Mutating an antibody Fv against a bacterial FeoA-like protein

The target, a ferrous iron transporter FeoA-like domain-containing protein: MSHVHARPLSDLQPGEEAIVAQVLATGRIRHRLLEMGFIRGARLKVEKLAPMGDPMELVIKGYHLSLRREEGQCILVEGGGQ

The starting Fv, its heavy (HC) and light (LC) chains each numbered sequentially: VH: QVQLQQSGPELVRPGASVKMSCKASGYTFTFGNIHWVKQRPGQALEWIGMIIRLVDYATLNQKFRGKATLNVDKSSNTAYMQLSSLTSEDSAVYYCARSYRGYDYWGQGTTLTVSS VL: DIQMTQSPASLSASVGETVTITCRASENVNNNLTWYQQKQGKSPQLLVYNANNLLEGVPSRFSGSGSGTQFSLKINSLQPEDFGGYFCQHRRYYPVTFGGGTKLEVK

A model of the two together, with the target as the first chain:
Amino acid sequence: MSHVHARPLSDLQPGEEAIVAQVLATGRIRHRLLEMGFIRGARLKVEKLAPMGDPMELVIKGYHLSLRREEGQCILVEGGGQ
Amino acid sequence: QVQLQQSGPELVRPGASVKMSCKASGYTFTFGNIHWVKQRPGQALEWIGMIIRLVDYATLNQKFRGKATLNVDKSSNTAYMQLSSLTSEDSAVYYCARSYRGYDYWGQGTTLTVSS
Amino acid sequence: DIQMTQSPASLSASVGETVTITCRASENVNNNLTWYQQKQGKSPQLLVYNANNLLEGVPSRFSGSGSGTQFSLKINSLQPEDFGGYFCQHRRYYPVTFGGGTKLEVK
């Protein structure tokens, strides 16, 4: 694998890009995250964090969304190196 | 005010196991995951791994596979680390830390002494 | 794994002097570099995150710089409370790794 150690999306800082590797959540939370576009291979960029670290503002599949940091813990990403 | 309270010092014999705790207060784990770090004198700190409370998912440094096991109890906001098959090389101070913009909150450390 | 090479390992200085500690990463870590202070017998404390962002409450005499593979922590006009240990950490990929540390002592 080109990236051996995927890490939670919640670890990313503004300006970082990444690729969705896995959604760890199950049930309703998983369904919702998949509907929001967090599918394996999706490219994203973190734009900013609120002052207290919640929510995270990102771009995924070309559109902007706000993601709760708790939800971001459930999404593993790999470095997007590009 | 965020605090990470770790369990007290441990003195154990080689071959034993030990389980230490890290209780979070003043916040939920929603702001960051708990990471574990080993510190021995004269050596760089070593990352052991981290655990995600919400999904009970742990990832470990390959160096600590088979040595460390990470768990969390959601109801008490407490993270646990078990170290198995202890040797003198496991004698160290072990920290838990919250990772947000770096390790911005650290527990006070748990000293483990493995002595025959 | 990314190797962090920190220098110097030991540094003697007087109150009022300016000192610089460096970390080199074996591969690009972008700006995912943090600096910590650790006084003897105490837990580490975060000083700088993302290479150059000072944590709230850290004195402005501390500053971080660098990107990619070369990073520095500068302490202007040392105060008595600044003596102790310092180390860097990259956070680009797991495993995160730490520099070997710098012991800053009173001359």
């Amino acid at each position: 694998m080109s990236h051996v150690h995927a890490r939670p999306l919640s670890d990313l800082q503004p300006g970082e890009e990444a690729i969705v590797a896995q959604v760890l959540a199950t049930g309703r939370i998983r369904h919702r995250l998949l509907e929001m576009g967090f599918i394996r291979g999706a490219r994203l960029k973190v734009e900013k964090l609120a002052p207290m670290g919640d929510p995270m503002e990102l771009v995924i599949k070309g559109y902007h969304l706000s993601l709760r940091r708790e939800e971001g813990q459930c999404i593993l990403v790999e470095g997007g190196g590009q | 005010q965020v605090q990470l309270q770790q369990s007290g010092p441990e003195l154990v014999r080689p071959g034993a196991s030990v389980k230490m705790s890290c209780k979070a207060s003043g916040y939920t784990f929603t702001f960051g995951n708990i990471h574990w770090v080993k510190q021995r004198p004269g050596q760089a700190l070593e990352w052991i791994g981290m655990i995600i409370r919400l999904v009970d998912y742990a990832t470990l440094n390959q160096k600590f596979r088979g040595k460390a096991t990470l768990n969390v109890d959601k109801s008490s906001n407490t993270a646990y680390m078990q170290l198995s098959s202890l040797t003198s090389e496991d004698s160290a101070v072990y920290y838990c830390a919250r990772s947000y913009r770096g390790y911005d909150y650290w527990g006070q450390g748990t000293t483990l002494t493995v002595s025959s | 794994d990314i190797q962090m090479t920190q220098s110097p390992a030991s540094l003697s200085a007087s109150v009022g002097e300016t000192v610089t500690i460096t970390c080199r990463a074996s591969e690009n870590v972008n700006n995912n570099l943090t600096w910590y202070q650790q006084k003897q017998g105490k837990s580490p404390q975060l000083l700088v995150y993302n290479a150059n962002n000072l944590l709230e409450g850290v004195p402005s005499r501390f500053s971080g710089s660098g990107s990619g593979t070369q990073f520095s922590l500068k302490i202007n006009s040392l105060q008595p409370e600044d003596f102790g240990g310092y180390f860097c950490q990259h956070r680009r990929y797991y495993p995160v790794t730490f520099g070997g540390g710098t012991k800053l002592e009173v001359k």

Nothing here is measured in a laboratory; all structures and binding effects are computed predictions.

Problem. HC N33 grazes target P8, S10, D11 and Q73, and LC N50 hydrogen-bonds to target Q13. Should I expect HC N33H with LC N50Q to boost binding?

Solution. No, expect essentially no change. HC H33 packs on target P8 and hydrogen-bonds to D11, while LC Q50 bonds to the P14 backbone instead of Q13. HC T30 loses its packing on target E70, so gains and losses may cancel. The starting design remains the incumbent, the best so far.

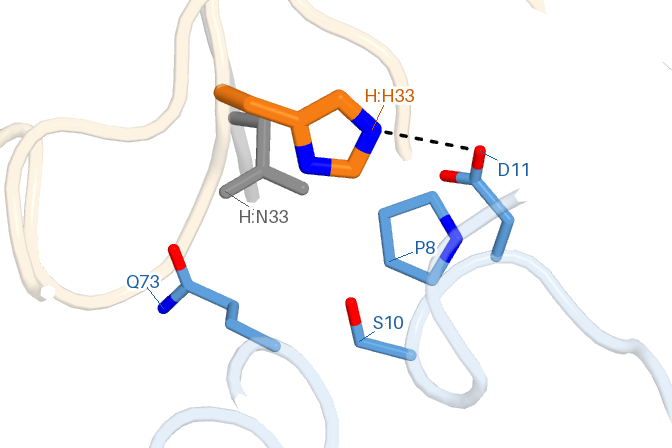
HC N33H (old side chain gray, new orange) with target P8, S10, D11 and Q73 (blue). In every panel, a dashed line is a polar contact in that particular model; the description keeps to bonds found in a majority of the models.

Problem. HC F31 and N33 only brush the target, both near its Q73, and HC S99 has no lasting contact. Summarise the predicted consequence of HC F31S, N33T and S99F.

Solution. Enhanced binding is predicted, and this mutant becomes the incumbent. HC S31 and T33 remain peripheral, but HC F99 packs against target D11. Its ring may fill space that serine leaves empty, though no mutation is tested alone.

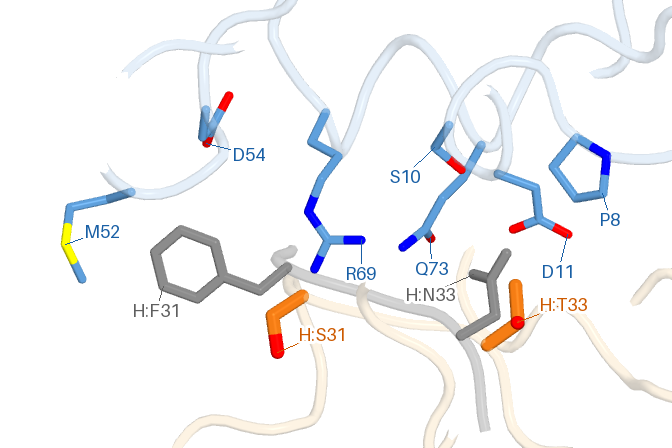
HC N33T and F31S with target P8, D11, R69 and Q73.

Problem. HC R53 makes no steady contact, and LC R91 forms a backbone hydrogen bond with target R7. True or false: HC R53P with LC R91S would cost some binding.

Solution. False; it gains predicted binding, and both mutations carry forward. LC S91 keeps the backbone bond, and HC P53 skims target Q73. HC T33 and H35 gain hydrogen bonds to target D11, and HC T30 to E70. Removing positive charge near target R7 may help, as might proline stiffening CDR-H2.

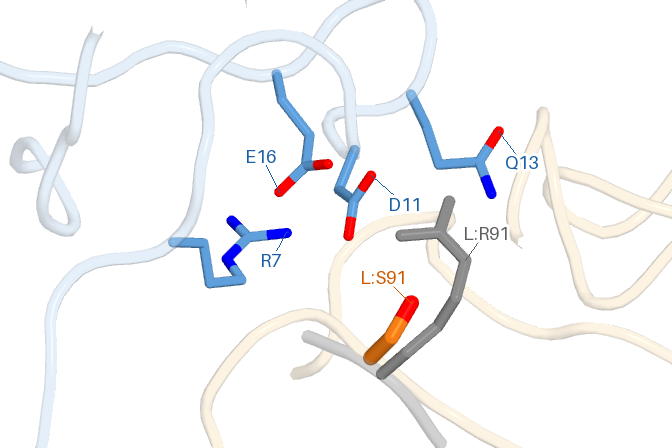
LC R91S with target R7, D11, Q13 and E16.

Problem. HC S31 has backbone hydrogen bonds with target R69 and Q73, and HC M50 rests on target P8. Statement: HC S31N with M50E would impair recognition. True?

Solution. True, recognition is predicted to suffer. HC N31 adds contacts with target R69 and E70, but HC E50 brings negative charge near target D11, which loses its bonds to HC T33 and H35. Replacing a hydrophobic side chain with an acid here plausibly outweighs the gains.

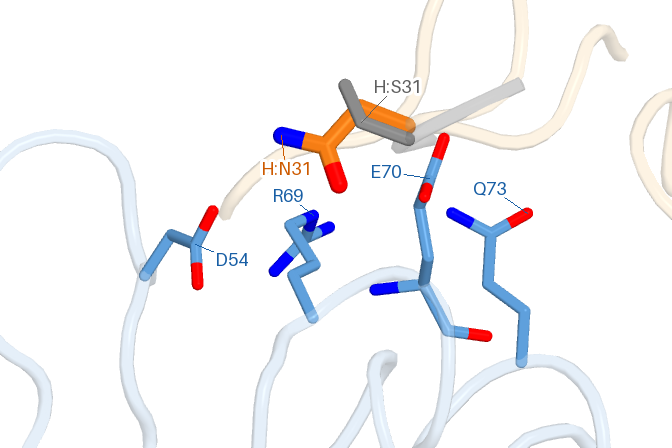
HC S31N with target D54, R69, E70 and Q73.

Problem. HC G32 grazes target R69 and Q73, HC F99 packs on D11 and has a backbone bond with R69, and LC E27 lacks steady contact. Should I expect HC G32Q, HC F99E and LC E27F to boost binding?

Solution. No, expect a decline. HC Q32 hydrogen-bonds to target R69, and LC F27 just reaches Q82. HC E99 still lies against target D11 but loses the backbone bond. Trading a ring for an acid beside an aspartate is a likely, unproven cause.

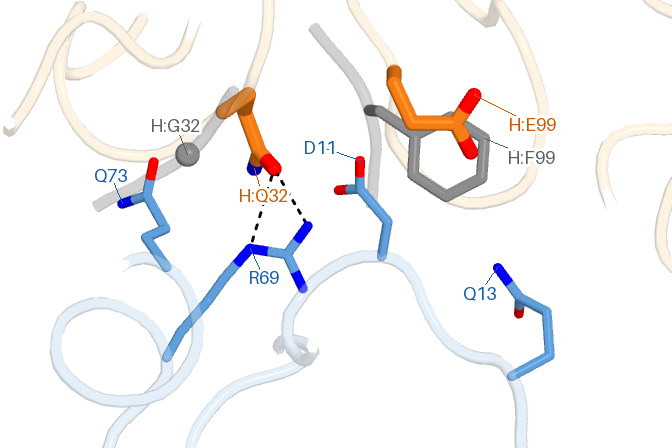
HC F99E and G32Q with target D11, Q13, R69 and Q73.

Problem. LC Y49 brushes target Q13, LC N50 contacts Q13 and the P14 backbone, and LC Y93 brushes G79. Summarise the predicted consequence of LC Y49H, N50Q and Y93L.

Solution. Predicted binding is about unaltered, so the incumbent stays. LC H49 drifts out of contact, and LC Q50 keeps only its packing on target Q13. LC L93 packs on target H5, where LC Y94 gains backbone bonds, perhaps compensating.

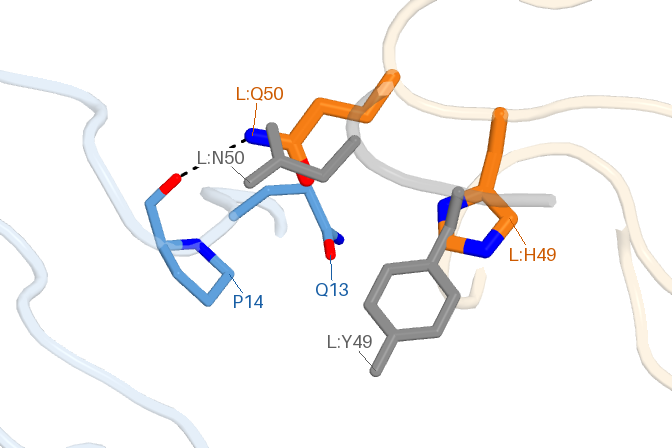
LC N50Q and Y49H with target Q13 and P14.

Problem. HC V55 packs on target L24, and HC T59 on target H5. True or false: HC V55F with T59Q would cost some binding.

Solution. False; predicted binding is retained, without displacing the incumbent. HC F55 spreads across target L24, A25 and C74, and HC Q59 hydrogen-bonds to H5 and the A6 backbone. HC T30 and S31 lose backbone bonds to the target, possibly offsetting this.

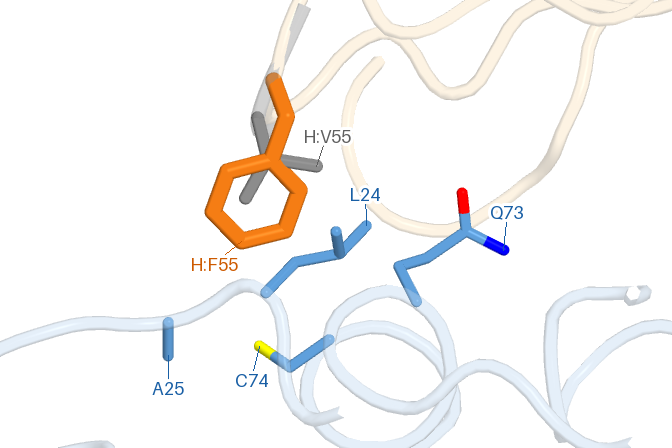
HC V55F with target L24, A25, Q73 and C74.

Problem. HC G32 lies lightly against target R69 and Q73, and LC N32 hydrogen-bonds to target E16. Statement: HC G32H with LC N32Y would impair recognition. True?

Solution. True, modelled recognition is impaired. HC H32 packs on target R69, and LC Y32 bonds to R7 and E16. However, the pose shifts and HC I52 leaves target P8. The rings may be accommodated only by disturbing the rest of the interface.

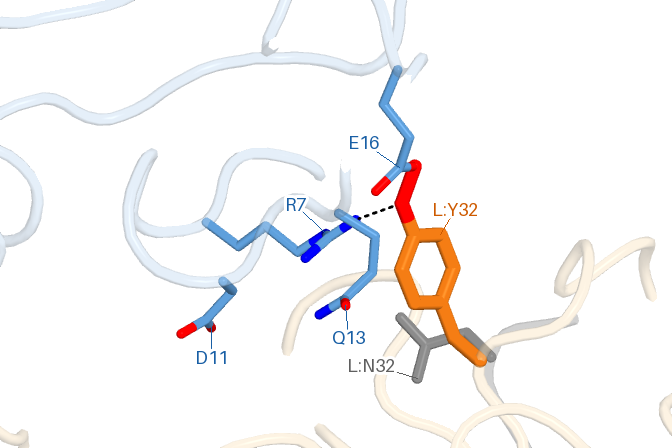
LC N32Y with target R7, D11, Q13 and E16, the old binder overlaid on the new pose.

Problem. HC S31 has backbone bonds with target R69 and Q73, HC I52 packs on P8 and Q73, and LC Y93 grazes G79. Should I expect HC S31L, HC I52L and LC Y93R to boost binding?

Solution. No, expect little change. HC L31 exchanges the target R69 bond for packing on E70, HC L52 holds only P8, and LC R93 packs on H5. These look like even trades, and none carries forward.

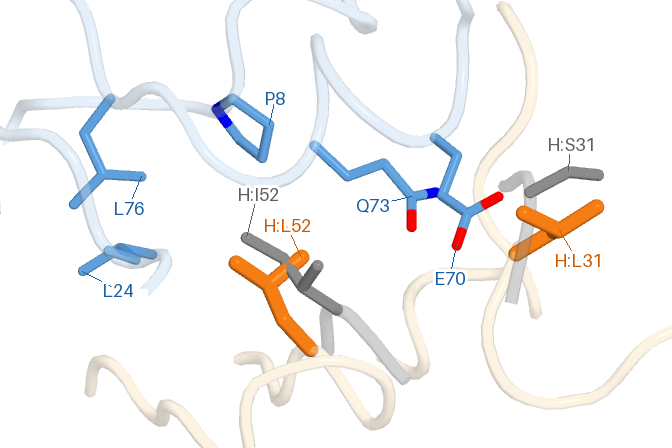
HC S31L and I52L with target P8, L24, E70, Q73 and L76.

Problem. HC T33 and LC Y94 hydrogen-bond to target D11, while HC Y100 packs on target L49, G53 and R69 and bonds to the A50 backbone. Summarise the predicted consequence of HC T33G, HC Y100F and LC Y94F.

Solution. Binding is predicted to stay level, leaving the incumbent in place. These hydrogen bonds vanish, but HC F100 packs on target M52, G53 and R69, and LC F94 on R7 and P8. The rings apparently matter more than the hydroxyls.

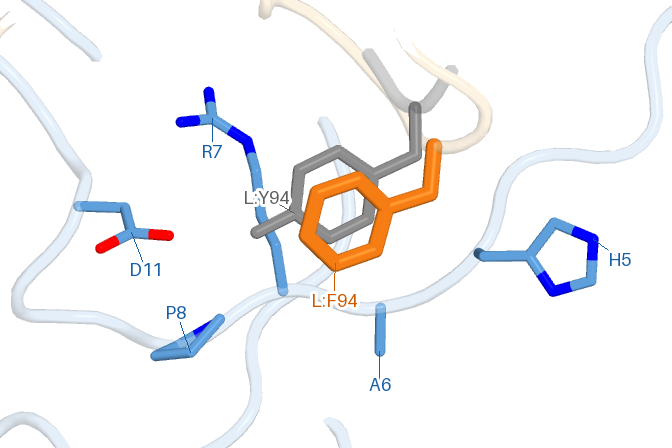
LC Y94F with target H5, A6, R7, P8 and D11.

Problem. HC S31 makes backbone bonds with target R69 and Q73, and LC N50 touches target Q13 and P14. True or false: HC S31E with LC N50H would cost some binding.

Solution. False; predicted binding holds, as does the incumbent. HC E31 gives up the backbone bonds and sits near the like-charged target E70, while LC H50 hydrogen-bonds to Q13. Solvent may soften the repulsion.

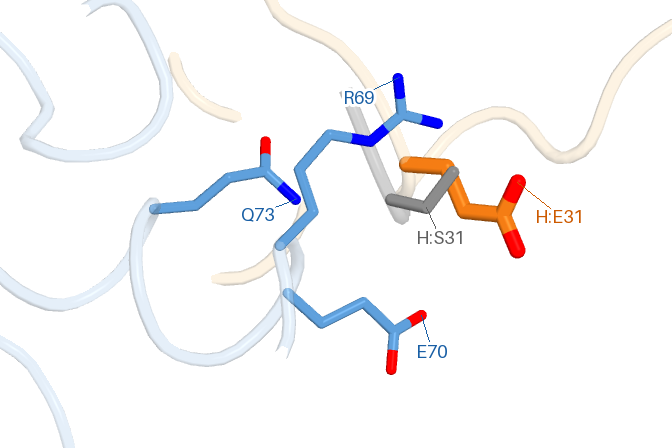
HC S31E with target R69, E70 and Q73.

Problem. HC G32 skims target R69 and Q73, and LC N32 bonds to target E16. Statement: HC G32W with LC N32Q would impair recognition. True?

Solution. Not true; computed recognition stays steady, and the incumbent stands. HC W32 packs on target R69, and LC Q32 preserves the E16 bond. Since tryptophan fits, bulk at HC 32 seems unlikely to explain the earlier declines by itself.

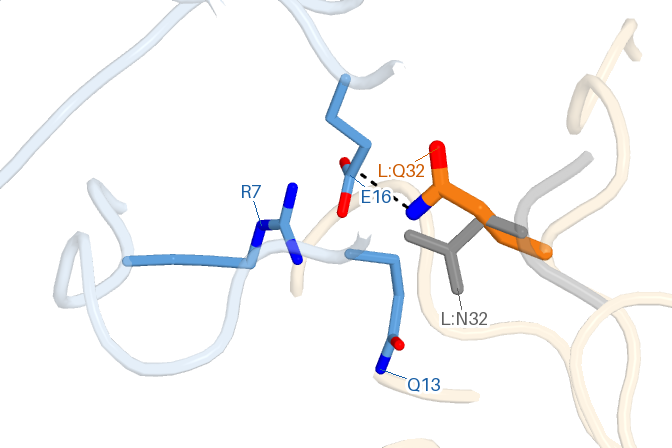
LC N32Q with target R7, Q13 and E16.

Problem. HC L54 packs on target E70 and C74, and LC Y94 packs on R7 and bonds to D11. Should I expect HC L54F with LC Y94F to boost binding?

Solution. No, expect much the same binding, with no new incumbent. HC F54 also reaches target I29. LC F94 loses the D11 bond but gains P8 packing and a backbone bond with H5, again suggesting a dispensable hydroxyl.

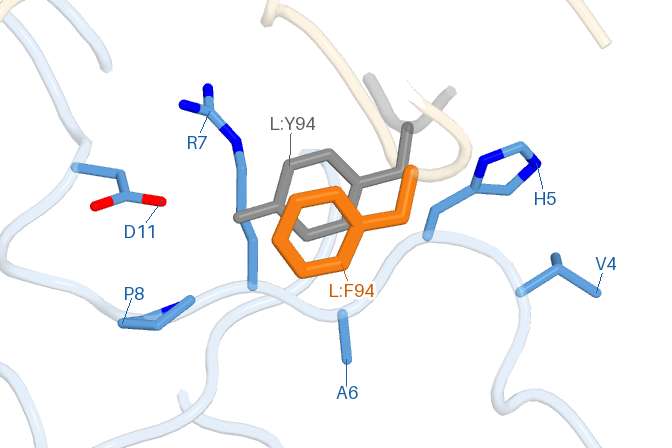
LC Y94F with target V4, H5, A6, R7, P8 and D11.

Problem. HC T33 packs on and hydrogen-bonds to target D11, and LC Y93 grazes target G79. Summarise the predicted consequence of HC T33E with LC Y93R.

Solution. Enhanced binding is predicted, making this the incumbent. HC E33 sits near the like-charged target D11, and LC R93 only brushes H5 and R7, so their own contacts do not explain the gain. The interface may settle more favorably: HC G32 gains a backbone bond with target Q73, and LC N50 bonds to Q13 again.

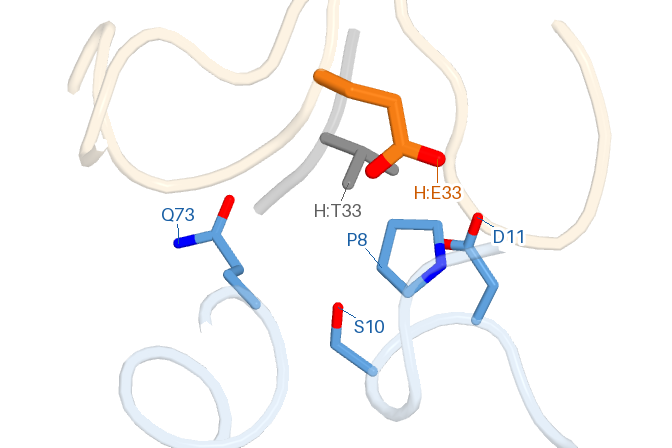
HC T33E with target P8, S10, D11 and Q73.

Problem. HC E33 lies near target D11, and HC Y100 packs on target R69. True or false: HC E33S with Y100P would cost some binding.

Solution. True, predicted binding weakens. HC S33 grazes target D11 and Q73, and HC P100 still packs on R69. The contacts offer little explanation; proline may distort CDR-H3, or the glutamate may be missed.

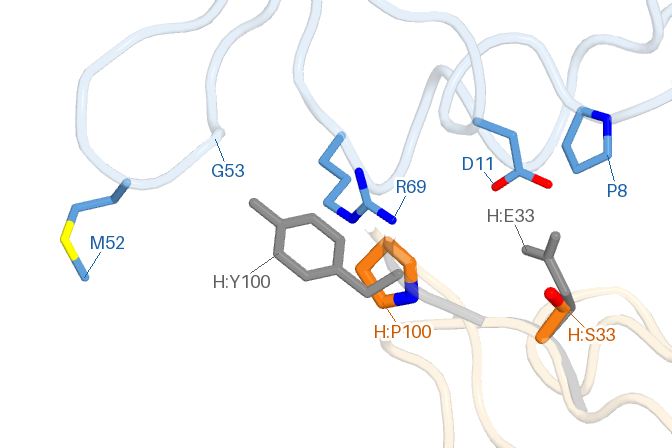
HC Y100P and E33S with target P8, D11, M52, G53 and R69.

The best design carries HC F31S, N33E, R53P and S99F with LC R91S and Y93R. It is predicted to bind far better than the start, through a confidently modelled interface.

Its sequence: VH: QVQLQQSGPELVRPGASVKMSCKASGYTFTSGEIHWVKQRPGQALEWIGMIIPLVDYATLNQKFRGKATLNVDKSSNTAYMQLSSLTSEDSAVYYCARFYRGYDYWGQGTTLTVSS VL: DIQMTQSPASLSASVGETVTITCRASENVNNNLTWYQQKQGKSPQLLVYNANNLLEGVPSRFSGSGSGTQFSLKINSLQPEDFGGYFCQHSRRYPVTFGGGTKLEVK

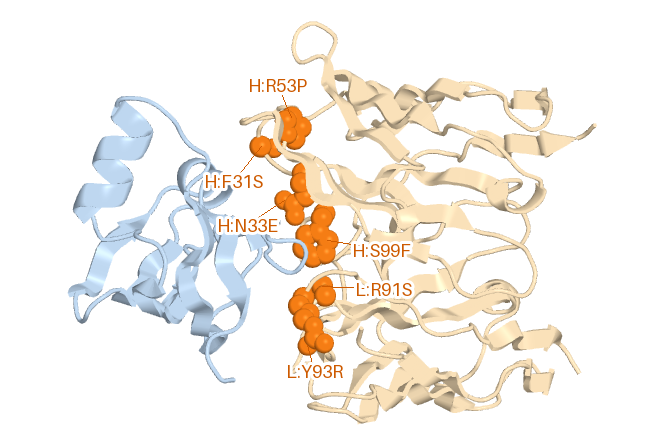
The final complex, target pale blue and binder pale orange, with side chains that differ from the start as orange spheres.

For this target, the predictions favor hydrophobic HC 50 and 52 on target P8, and HC 55 and 57 around target L24 and L76, with HC 54 against E70 and Q73. Enlarging HC 54 or 55 brings no evident gain. They favor aromatic rings at HC 99 on target D11, HC 100 on R69, and LC 94 along H5 to P8. Polar anchoring comes from an amide at LC 32 for target E16, a hydrogen-bonding side chain at LC 50 for Q13, and backbone bonds from HC 30 and 32 to Q73 and from LC 91 and 92 to R7.

The predictions lean against acids at HC 50 or 99, tyrosine at LC 32 and proline at HC 100, although each appears only alongside other mutations. An acid near target D11 is tolerated at HC 33, and extra hydrogen bonds to D11 do not reliably improve predicted binding.